Mutating a minibinder against an ABM domain-containing protein from Frankia

Here is the target, the Frankia protein: MSVIVAVTLKVDPAALQQLFASKADIFTSIAERAQKVGALHHRFLAGHGQVIILDEWDSTEAFQEFFTNQPEIAALMRDAGVEGPPEIQVWQPIEGAPDTF

And here is the starting binder, 81 residues long: SKKELEKKLIKFQNKQLKKLFKKYGLEFNEEDVVWAKVIEDGEVFYFPMLGKIFSEEDRKKIRKALKELEKIVEEYLKKLQ

The two are predicted to dock like this:
Amino acid sequence: MSVIVAVTLKVDPAALQQLFASKADIFTSIAERAQKVGALHHRFLAGHGQVIILDEWDSTEAFQEFFTNQPEIAALMRDAGVEGPPEIQVWQPIEGAPDTF
Amino acid sequence: SKKELEKKLIKFQNKQLKKLFKKYGLEFNEEDVVWAKVIEDGEVFYFPMLGKIFSEEDRKKIRKALKELEKIVEEYLKKLQ
């Protein structure tokens, strides 16, 4: 059963957008490596001066193993000016919901 | 405040993780570590993002160190209650 991982970053979305432009190869490289080890979906969301990274992973363990070993992620967070620790919420999909689409 | 408690807990975990890495012969650079707050099944724990890619051999030692840290943090949190 896959899991949904929501990473909340207290960060200005404009600062992150600038990094998307200036460091695109780093983001792409991280995403390619993540997909090889169990990342299924990945996207950024913005609102109210913060960012949410919404992922789906094969398992919590796969996410944690990957997240531990990516020095570029820590550097990008520092460069973007992320305040405080990222907040990571792990969610279980609910199977059988009749209104899923 | 929650922010003050969070800072104390992260500082405590950093100190303990440094000791554990030394125990296992691992290099530890506090400046390269980012602590993430993880919420799973109603439980909160703080997880370190290490500042470099480690070999398979070192990753085995890191997993042991992180399991030991988890126990140390559990005992610390009980004392704060």
């Amino acid at each position: 059963m896959s899991v949904i991982v929501a990473v909340t970053l207290k960060v200005d979305p404009a600062a992150l957008q600038q990094l998307f432009a200036s460091k695109a190869d780093i983001f792409t490289s991280i995403a390619e490596r993540a997909q090889k080890v169990g990342a299924l979906h990945h996207r950024f969301l913005a609102g109210h001066g913060q960012v949410i990274i919404l992922d789906e992973w094969d398992s919590t363990e796969a996410f944690q193993e990957f997240f531990t070993n990516q020095p570029e992620i820590a550097a990008l967070m520092r460069d973007a000016g992320v305040e405080g620790p990222p907040e990571i919420q792990v969610w279980q999909p609910i199977e059988g919901a009749p209104d899923t689409f | 405040s929650k922010k003050e408690l969070e800072k104390k807990l992260i500082k405590f975990q950093n100190k303990q993780l440094k000791k554990l890495f030394k125990k296992y012969g691992l290099e530890f650079n506090e400046e390269d570590v980012v602590w993430a707050k993880v919420i799973e099944d109603g439980e909160v724990f703080y997880f370190p993002m290490l500042g470099k890619i480690f070999s398979e051999e070192d990753r085995k030692k890191i997993r042991k160190a992180l399991k030991e840290l988890e126990k140390i943090v559990e005992e610390y949190l009980k004392k704060l209650q």

The site combines a target strand, Glu87 to Val90, the prolines just before it, and a largely helical stretch from Thr60 to Arg78. The binder's first strand pairs with that target strand, while its second strand and the following loop lie against target Phe67, Thr68 and Pro71.

All the structures and changes in binding we discuss are computed, not measured. Every mutation is in the binder, and each mutant is made from and compared with the best design so far, the reference.

1. We begin with Pro48Phe+Arg59Lys. Pro48 grazes target Thr68, and Arg59 forms a salt bridge with target Glu65. The pair is predicted to be harmful, and no reliable complex emerges. Lysine keeps the charge, so losing proline's backbone constraint may matter more, but we cannot separate the two.

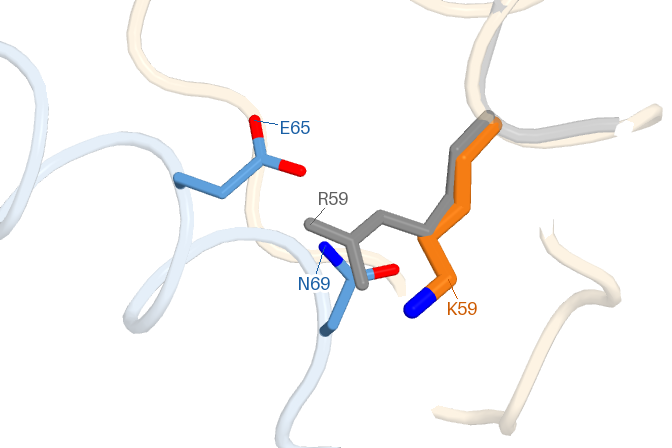
Arg59Lys laid onto the earlier design's pose near target Glu65 and Asn69, with the old side chain gray, the new one orange and target residues blue. Here and below, any dashes link polar atoms that lie close in one sampled model; the text goes by what most predictions agree on, which may be fewer bonds.

2. In Lys37Asn+Met49Phe+Lys52Phe, Lys37 starts out pairing with the target strand and bridging to its Glu87. Met49 lies against target Phe67, Ile73, Ala74 and Met77, and Lys52 skims target Asn69 and Pro71. This mutant comes out behind in the prediction, with its placement uncertain. A rigid ring at 49 may fit poorly where flexible methionine sat.

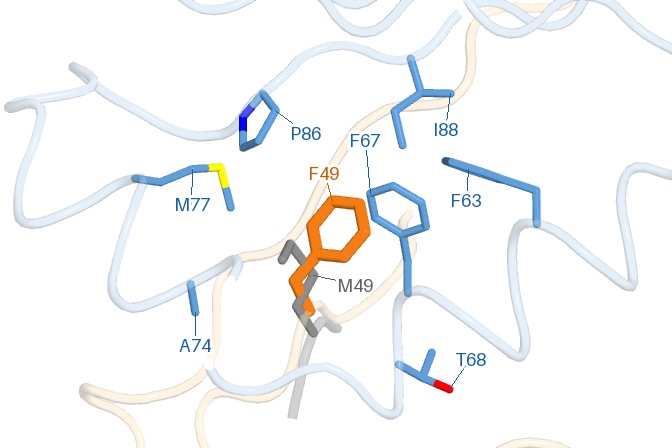
Met49Phe among target Phe63, Phe67, Thr68, Ala74, Met77, Pro86 and Ile88.

3. Met49Val+Ile53Thr changes that same methionine and an isoleucine resting on target Pro71. The combination is predicted to be harmless, with no real gain. Val49 retains only target Phe67, and Thr53 hardly reaches the proline, so methionine's long reach seems dispensable.

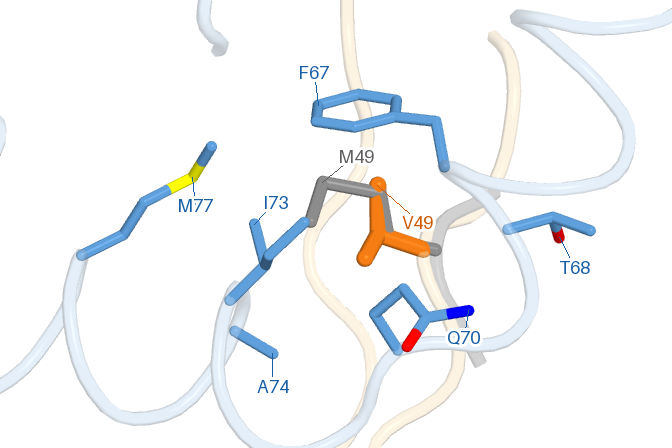
Met49Val with target Phe67, Ile73, Ala74 and Met77.

4. Now take Lys8Glu+Phe47Met+Ile53Pro. Lys8 has no lasting target contact, Phe47 covers target Gln64, Phe67 and Thr68, and Ile53 meets target Pro71. The prediction puts this mutant ahead, and it becomes the reference. Met47 keeps target Gln64 and Phe67, Pro53 keeps target Pro71, and Glu8 makes no contact. A more adaptable side chain at 47 or a stiffer loop could explain the gain.

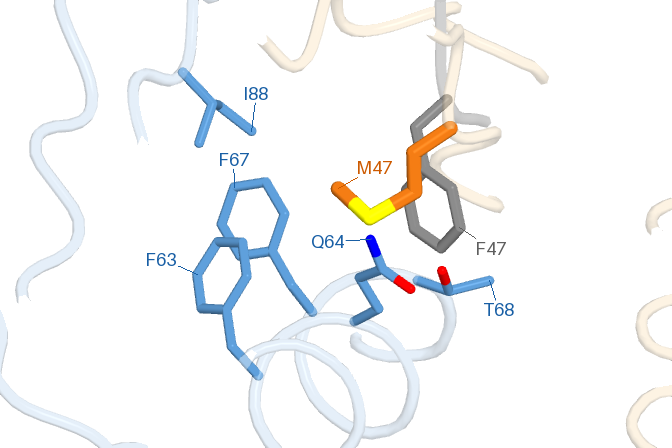
Phe47Met beside target Phe63, Gln64, Phe67, Thr68 and Ile88.

5. Val33Thr+Met49Val pairs a loop residue lacking steady target contact with the methionine, now touching target Phe67, Met77 and Pro86. Together they are predicted to be helpful, and both carry forward. Val49 sits on target Phe67 and Ala74, and binder Asp32 gains a backbone hydrogen bond to target Arg78. Valine suits a strand, but it brought no gain in mutant 3, so Thr33 or the changed surroundings may contribute.

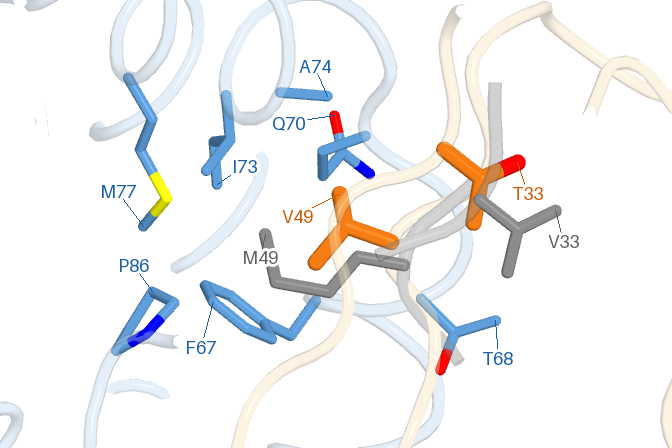
Met49Val and Val33Thr, with target residues including Phe67, Ala74, Met77 and Pro86.

6. Asp32Thr+Arg63Val alters that aspartate and an arginine salt-bridged to target Glu65. It comes out far behind in the prediction. Thr32 preserves the backbone bond, while Val63 loses touch with the target. The missing charge pair is a likely cause.

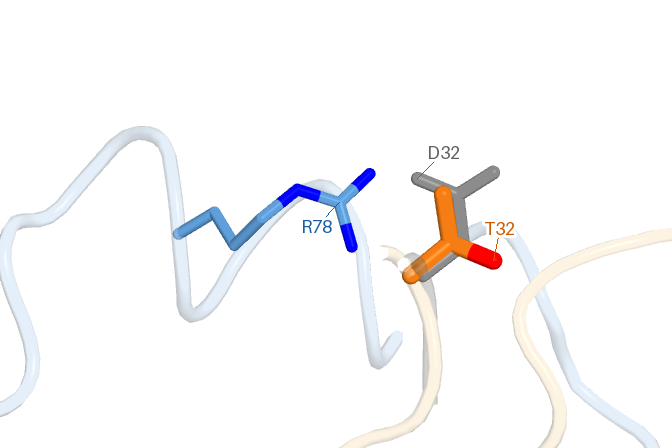
Asp32Thr next to target Arg78.

7. Ile39Glu+Arg63Tyr changes the arginine again, along with Ile39, which lies on target Glu87 and Gln89 and hydrogen-bonds to the backbone of target Ile88 and Val90. The pair is predicted to be very harmful. Glu39 keeps the backbone bonds but loses the packing, and Tyr63 touches target Glu65 without a salt bridge. Repulsion between Glu39 and target Glu87 may add to the cost.

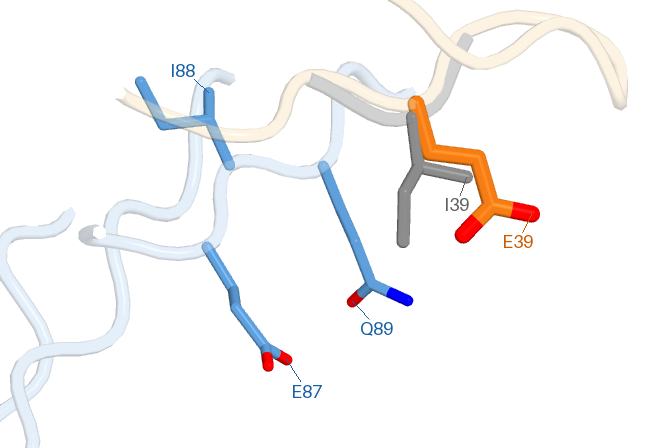
Ile39Glu across from target Glu87, Ile88 and Gln89.

8. Next is Glu6Asp+Lys37Phe. Glu6 leans on target Pro85, while Lys37 touches target Glu87 and bonds to the backbone of target Pro86 and Ile88. Here the mutant falls behind in the prediction. Phe37 keeps those contacts, but Asp6 no longer reaches the proline. Either that gap or the loss of positive charge beside a target glutamate could be responsible.

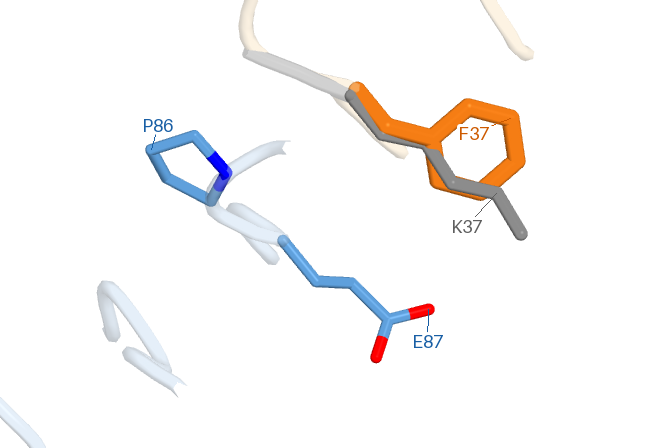
Lys37Phe with target Pro86 and Glu87.

9. Trp35Met+Phe45Ala replaces two aromatics that only brush the target, Trp35 at its Pro85 and Pro86, and Phe45 at its Gln64. The change is predicted to be very harmful, leaving no dependable pose. Such light contacts hardly explain this; the rings may support the binder's own fold.

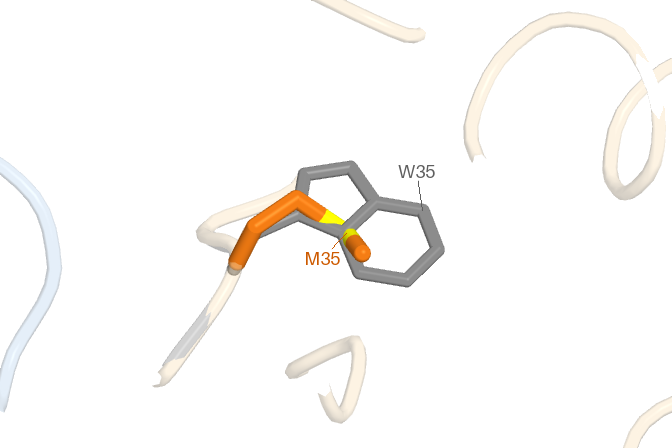
Trp35Met, with no target residue near enough to draw.

10. In Glu40Tyr+Lys52Phe, the glutamate hydrogen-bonds to target Thr60 and rests on target Val90, while the lysine grazes target Pro71. This one lands far behind in the prediction. Tyr40 keeps the valine contact but loses the hydrogen bond, and Phe52 still only grazes the proline. Two charges have apparently been traded for rings with little to bury.

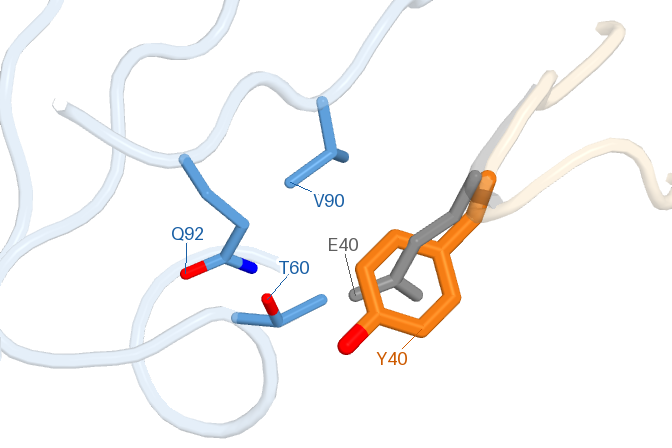
Glu40Tyr near target Thr60, Val90 and Gln92.

11. Met47Asp+Val49Lys changes the two residues flanking target Phe67; Met47 also meets target Gln64 and Thr68, and Val49 target Ala74. Predicted harm is large, and the binder finds no convincing position. Burying charges against this hydrophobic patch would probably be costly, because they must shed water.

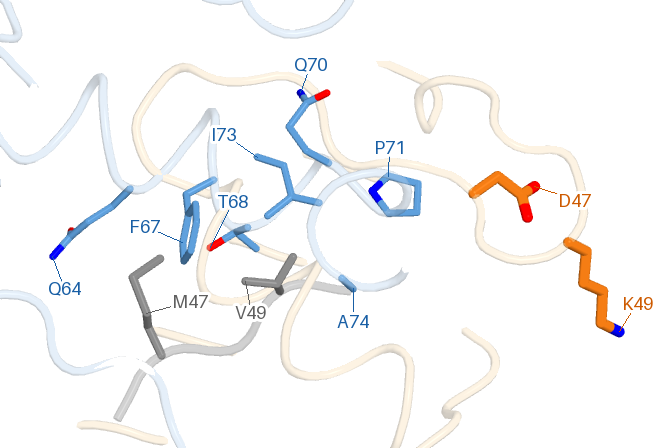
Val49Lys and Met47Asp laid onto the earlier design's pose, near target Gln64, Phe67, Thr68 and Ala74.

12. With Phe54Tyr+Glu70Lys, neither original residue has a steady target contact. The mutant comes out ahead in the prediction and is our new reference. Neither replacement gains a contact, although binder Asp32 now packs against target Arg78 and binder Leu50 loses its packing on target Thr68. These shifts offer no clear explanation.

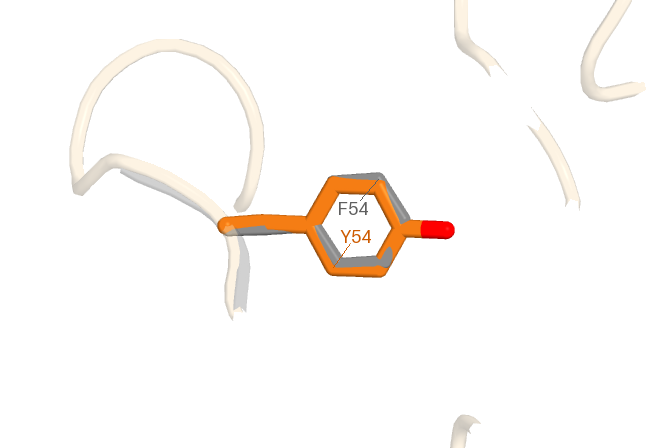
Phe54Tyr, with no target residue within drawing range.

13. Pro48Arg+Leu50Phe involves two residues that hydrogen-bond through their backbones to target Thr68. It is predicted to be strongly harmful. Both bonds survive, yet binder Asp32 and Lys37 lose salt bridges to target Arg78 and Glu87. The larger side chains may shift how the whole binder sits.

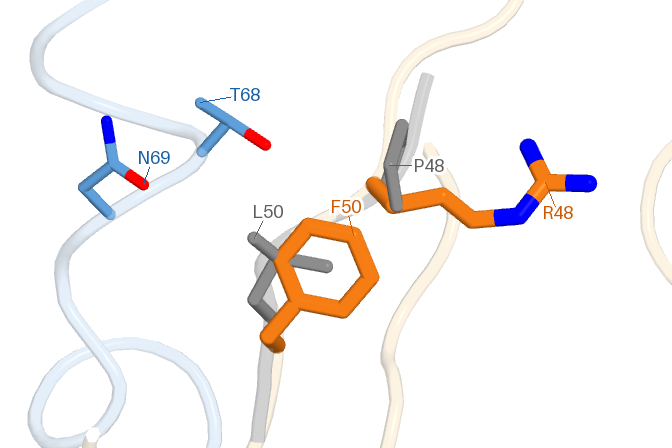
Leu50Phe and Pro48Arg beside target Thr68 and Asn69.

14. Consider Ile39Asp+Leu50Gln+Lys52Glu. Ile39 pairs with and packs against the target strand, Leu50 bonds to target Thr68, and Lys52 skims target Pro71. The prediction leaves this mutant far behind, without a trustworthy complex. As in mutant 7, an acid at 39 may sit badly near target Glu87, though the loop mutations could also matter.

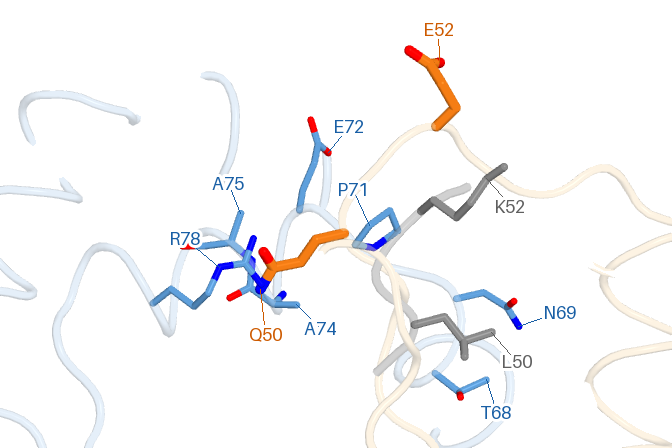
Leu50Gln and Lys52Glu laid onto the earlier design's pose, near target Thr68, Asn69, Pro71 and Glu72.

15. In Glu40Leu+Pro48Gly+Ile62Pro, the original residues respectively touch target Val90, bond to target Thr68 and brush target Asn69. The set is predicted to be very harmful, and the pose is unresolved. Proline may break the binder's second helix, while glycine may loosen its second strand.

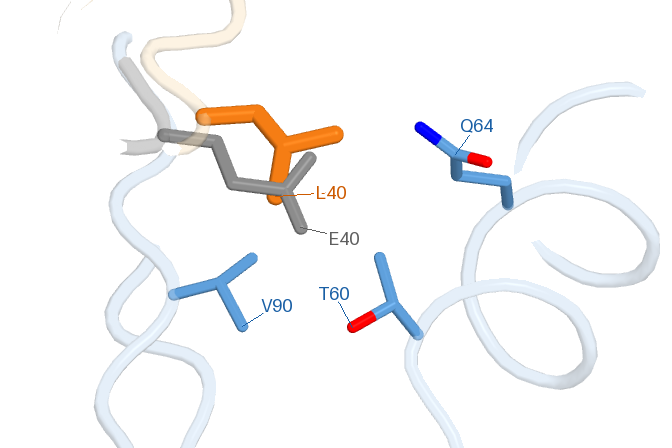
Glu40Leu with target Thr60, Gln64 and Val90.

16. Val38Pro+Pro48Asp+Leu50Ile changes a valine lying on target Ile88 and both backbone partners of target Thr68. It comes out far behind in the prediction, with no reliable docking. Proline lacks a backbone NH, so at 38 it could disrupt the binder's sheet.

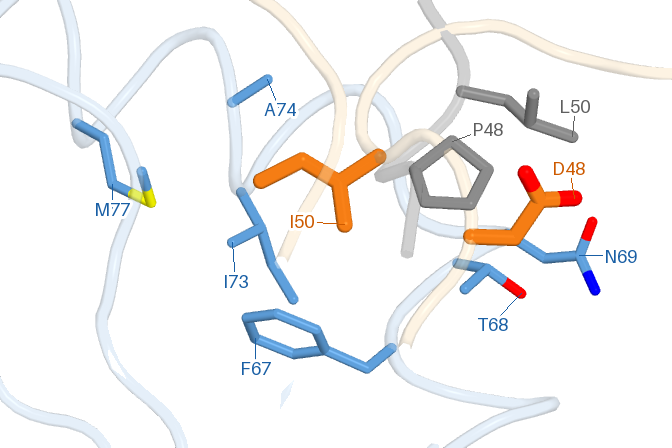
Leu50Ile and Pro48Asp near target Phe67, Thr68 and Asn69.

17. For Gln16Glu+Glu40Asp, Gln16 has no lasting target contact and Glu40 rests on target Val90. The pair is predicted to be helpful and enters the reference. Asp40 keeps the valine contact, and Glu16 gains none. A shorter acid may suit position 40, but the contacts do not show why.

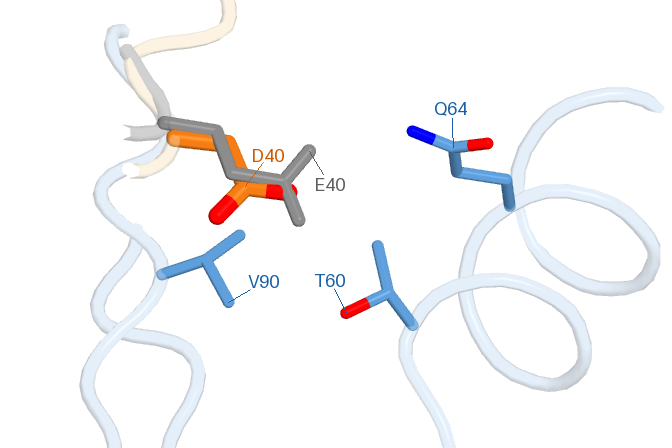
Glu40Asp beside target Thr60, Gln64 and Val90.

18. Asp40Tyr+Leu50Ile+Pro53Val replaces residues that lie on target Val90, Thr68 and Pro71, respectively. The mutant trails far behind in the prediction. Tyr40 adds a hydrogen bond to target Gln92, and Val53 holds its contact. However, Ile50 keeps only its backbone bond to target Thr68, and binder Pro48 loses its bond there. Weaker support around that threonine may outweigh the new bond.

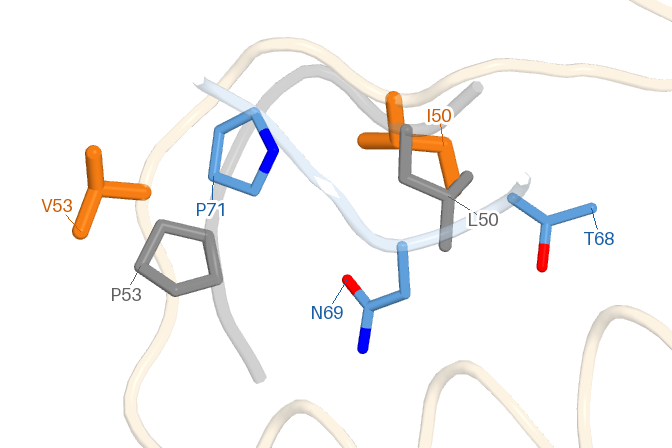
Leu50Ile and Pro53Val with target Thr68, Asn69 and Pro71.

19. In Ala36Ile+Lys52Phe, the alanine nestles against target Pro86 and Ile88, and the lysine lightly touches target Pro71. The result is predicted to be very harmful. Ile36 reaches target Phe67 too and Phe52 adds nothing, while binder Glu6 and Asp32 lose contacts with target Pro85 and Arg78. Extra bulk may wedge the partners apart, but Lys52Phe has also appeared in two earlier mutants that fell behind.

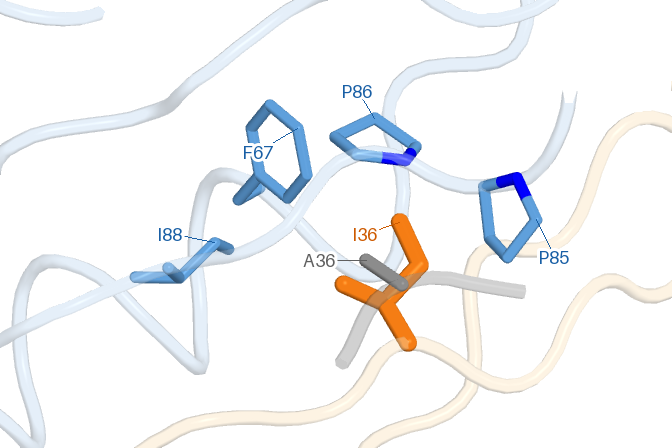
Ala36Ile among target Phe67, Pro85, Pro86 and Ile88.

The best design is therefore mutant 17, which comes out far ahead of the start in the prediction and has a confidently modelled interface. It carries Lys8Glu+Gln16Glu+Val33Thr+Glu40Asp+Phe47Met+Met49Val+Ile53Pro+Phe54Tyr+Glu70Lys.

Here is its sequence: SKKELEKELIKFQNKELKKLFKKYGLEFNEEDTVWAKVIDDGEVFYMPVLGKPYSEEDRKKIRKALKELKKIVEEYLKKLQ

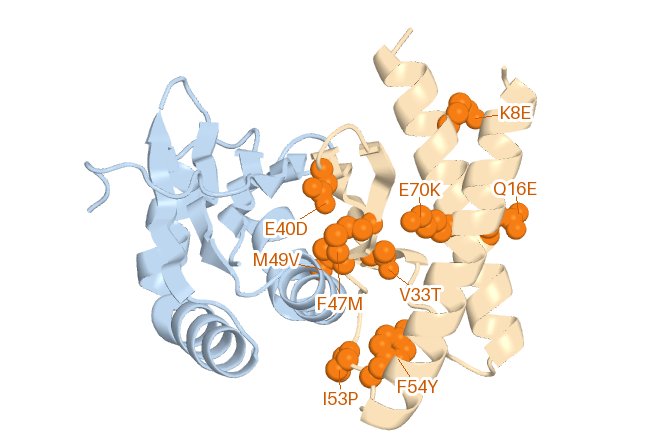
The final complex, with the target pale blue, the binder pale orange and side chains that differ from the start as orange spheres.

So what does this target want? Mutations always came in groups, so preferences at single positions remain inferences. The predictions favor a binder strand paired with target Pro86 to Val90 through Lys37 and Ile39, with small Ala36, hydrophobic Val38 and Ile39, and a short acid at 40. They favor moderate, nonpolar side chains against target Phe67, here Met47 and Val49, with Pro48 and Leu50 holding target Thr68 and Pro53 on target Pro71.

Around the rim, they favor binder Arg63 opposite target Glu65, Asp32 opposite target Arg78, and a side chain as long as Glu6 to reach target Pro85. They argue against charges at binder positions 47 and 49, acids at 39, added bulk at 36, 40 or 52, new prolines within strands or helices, and removing Trp35 and Phe45 together, however little those rings touch the target.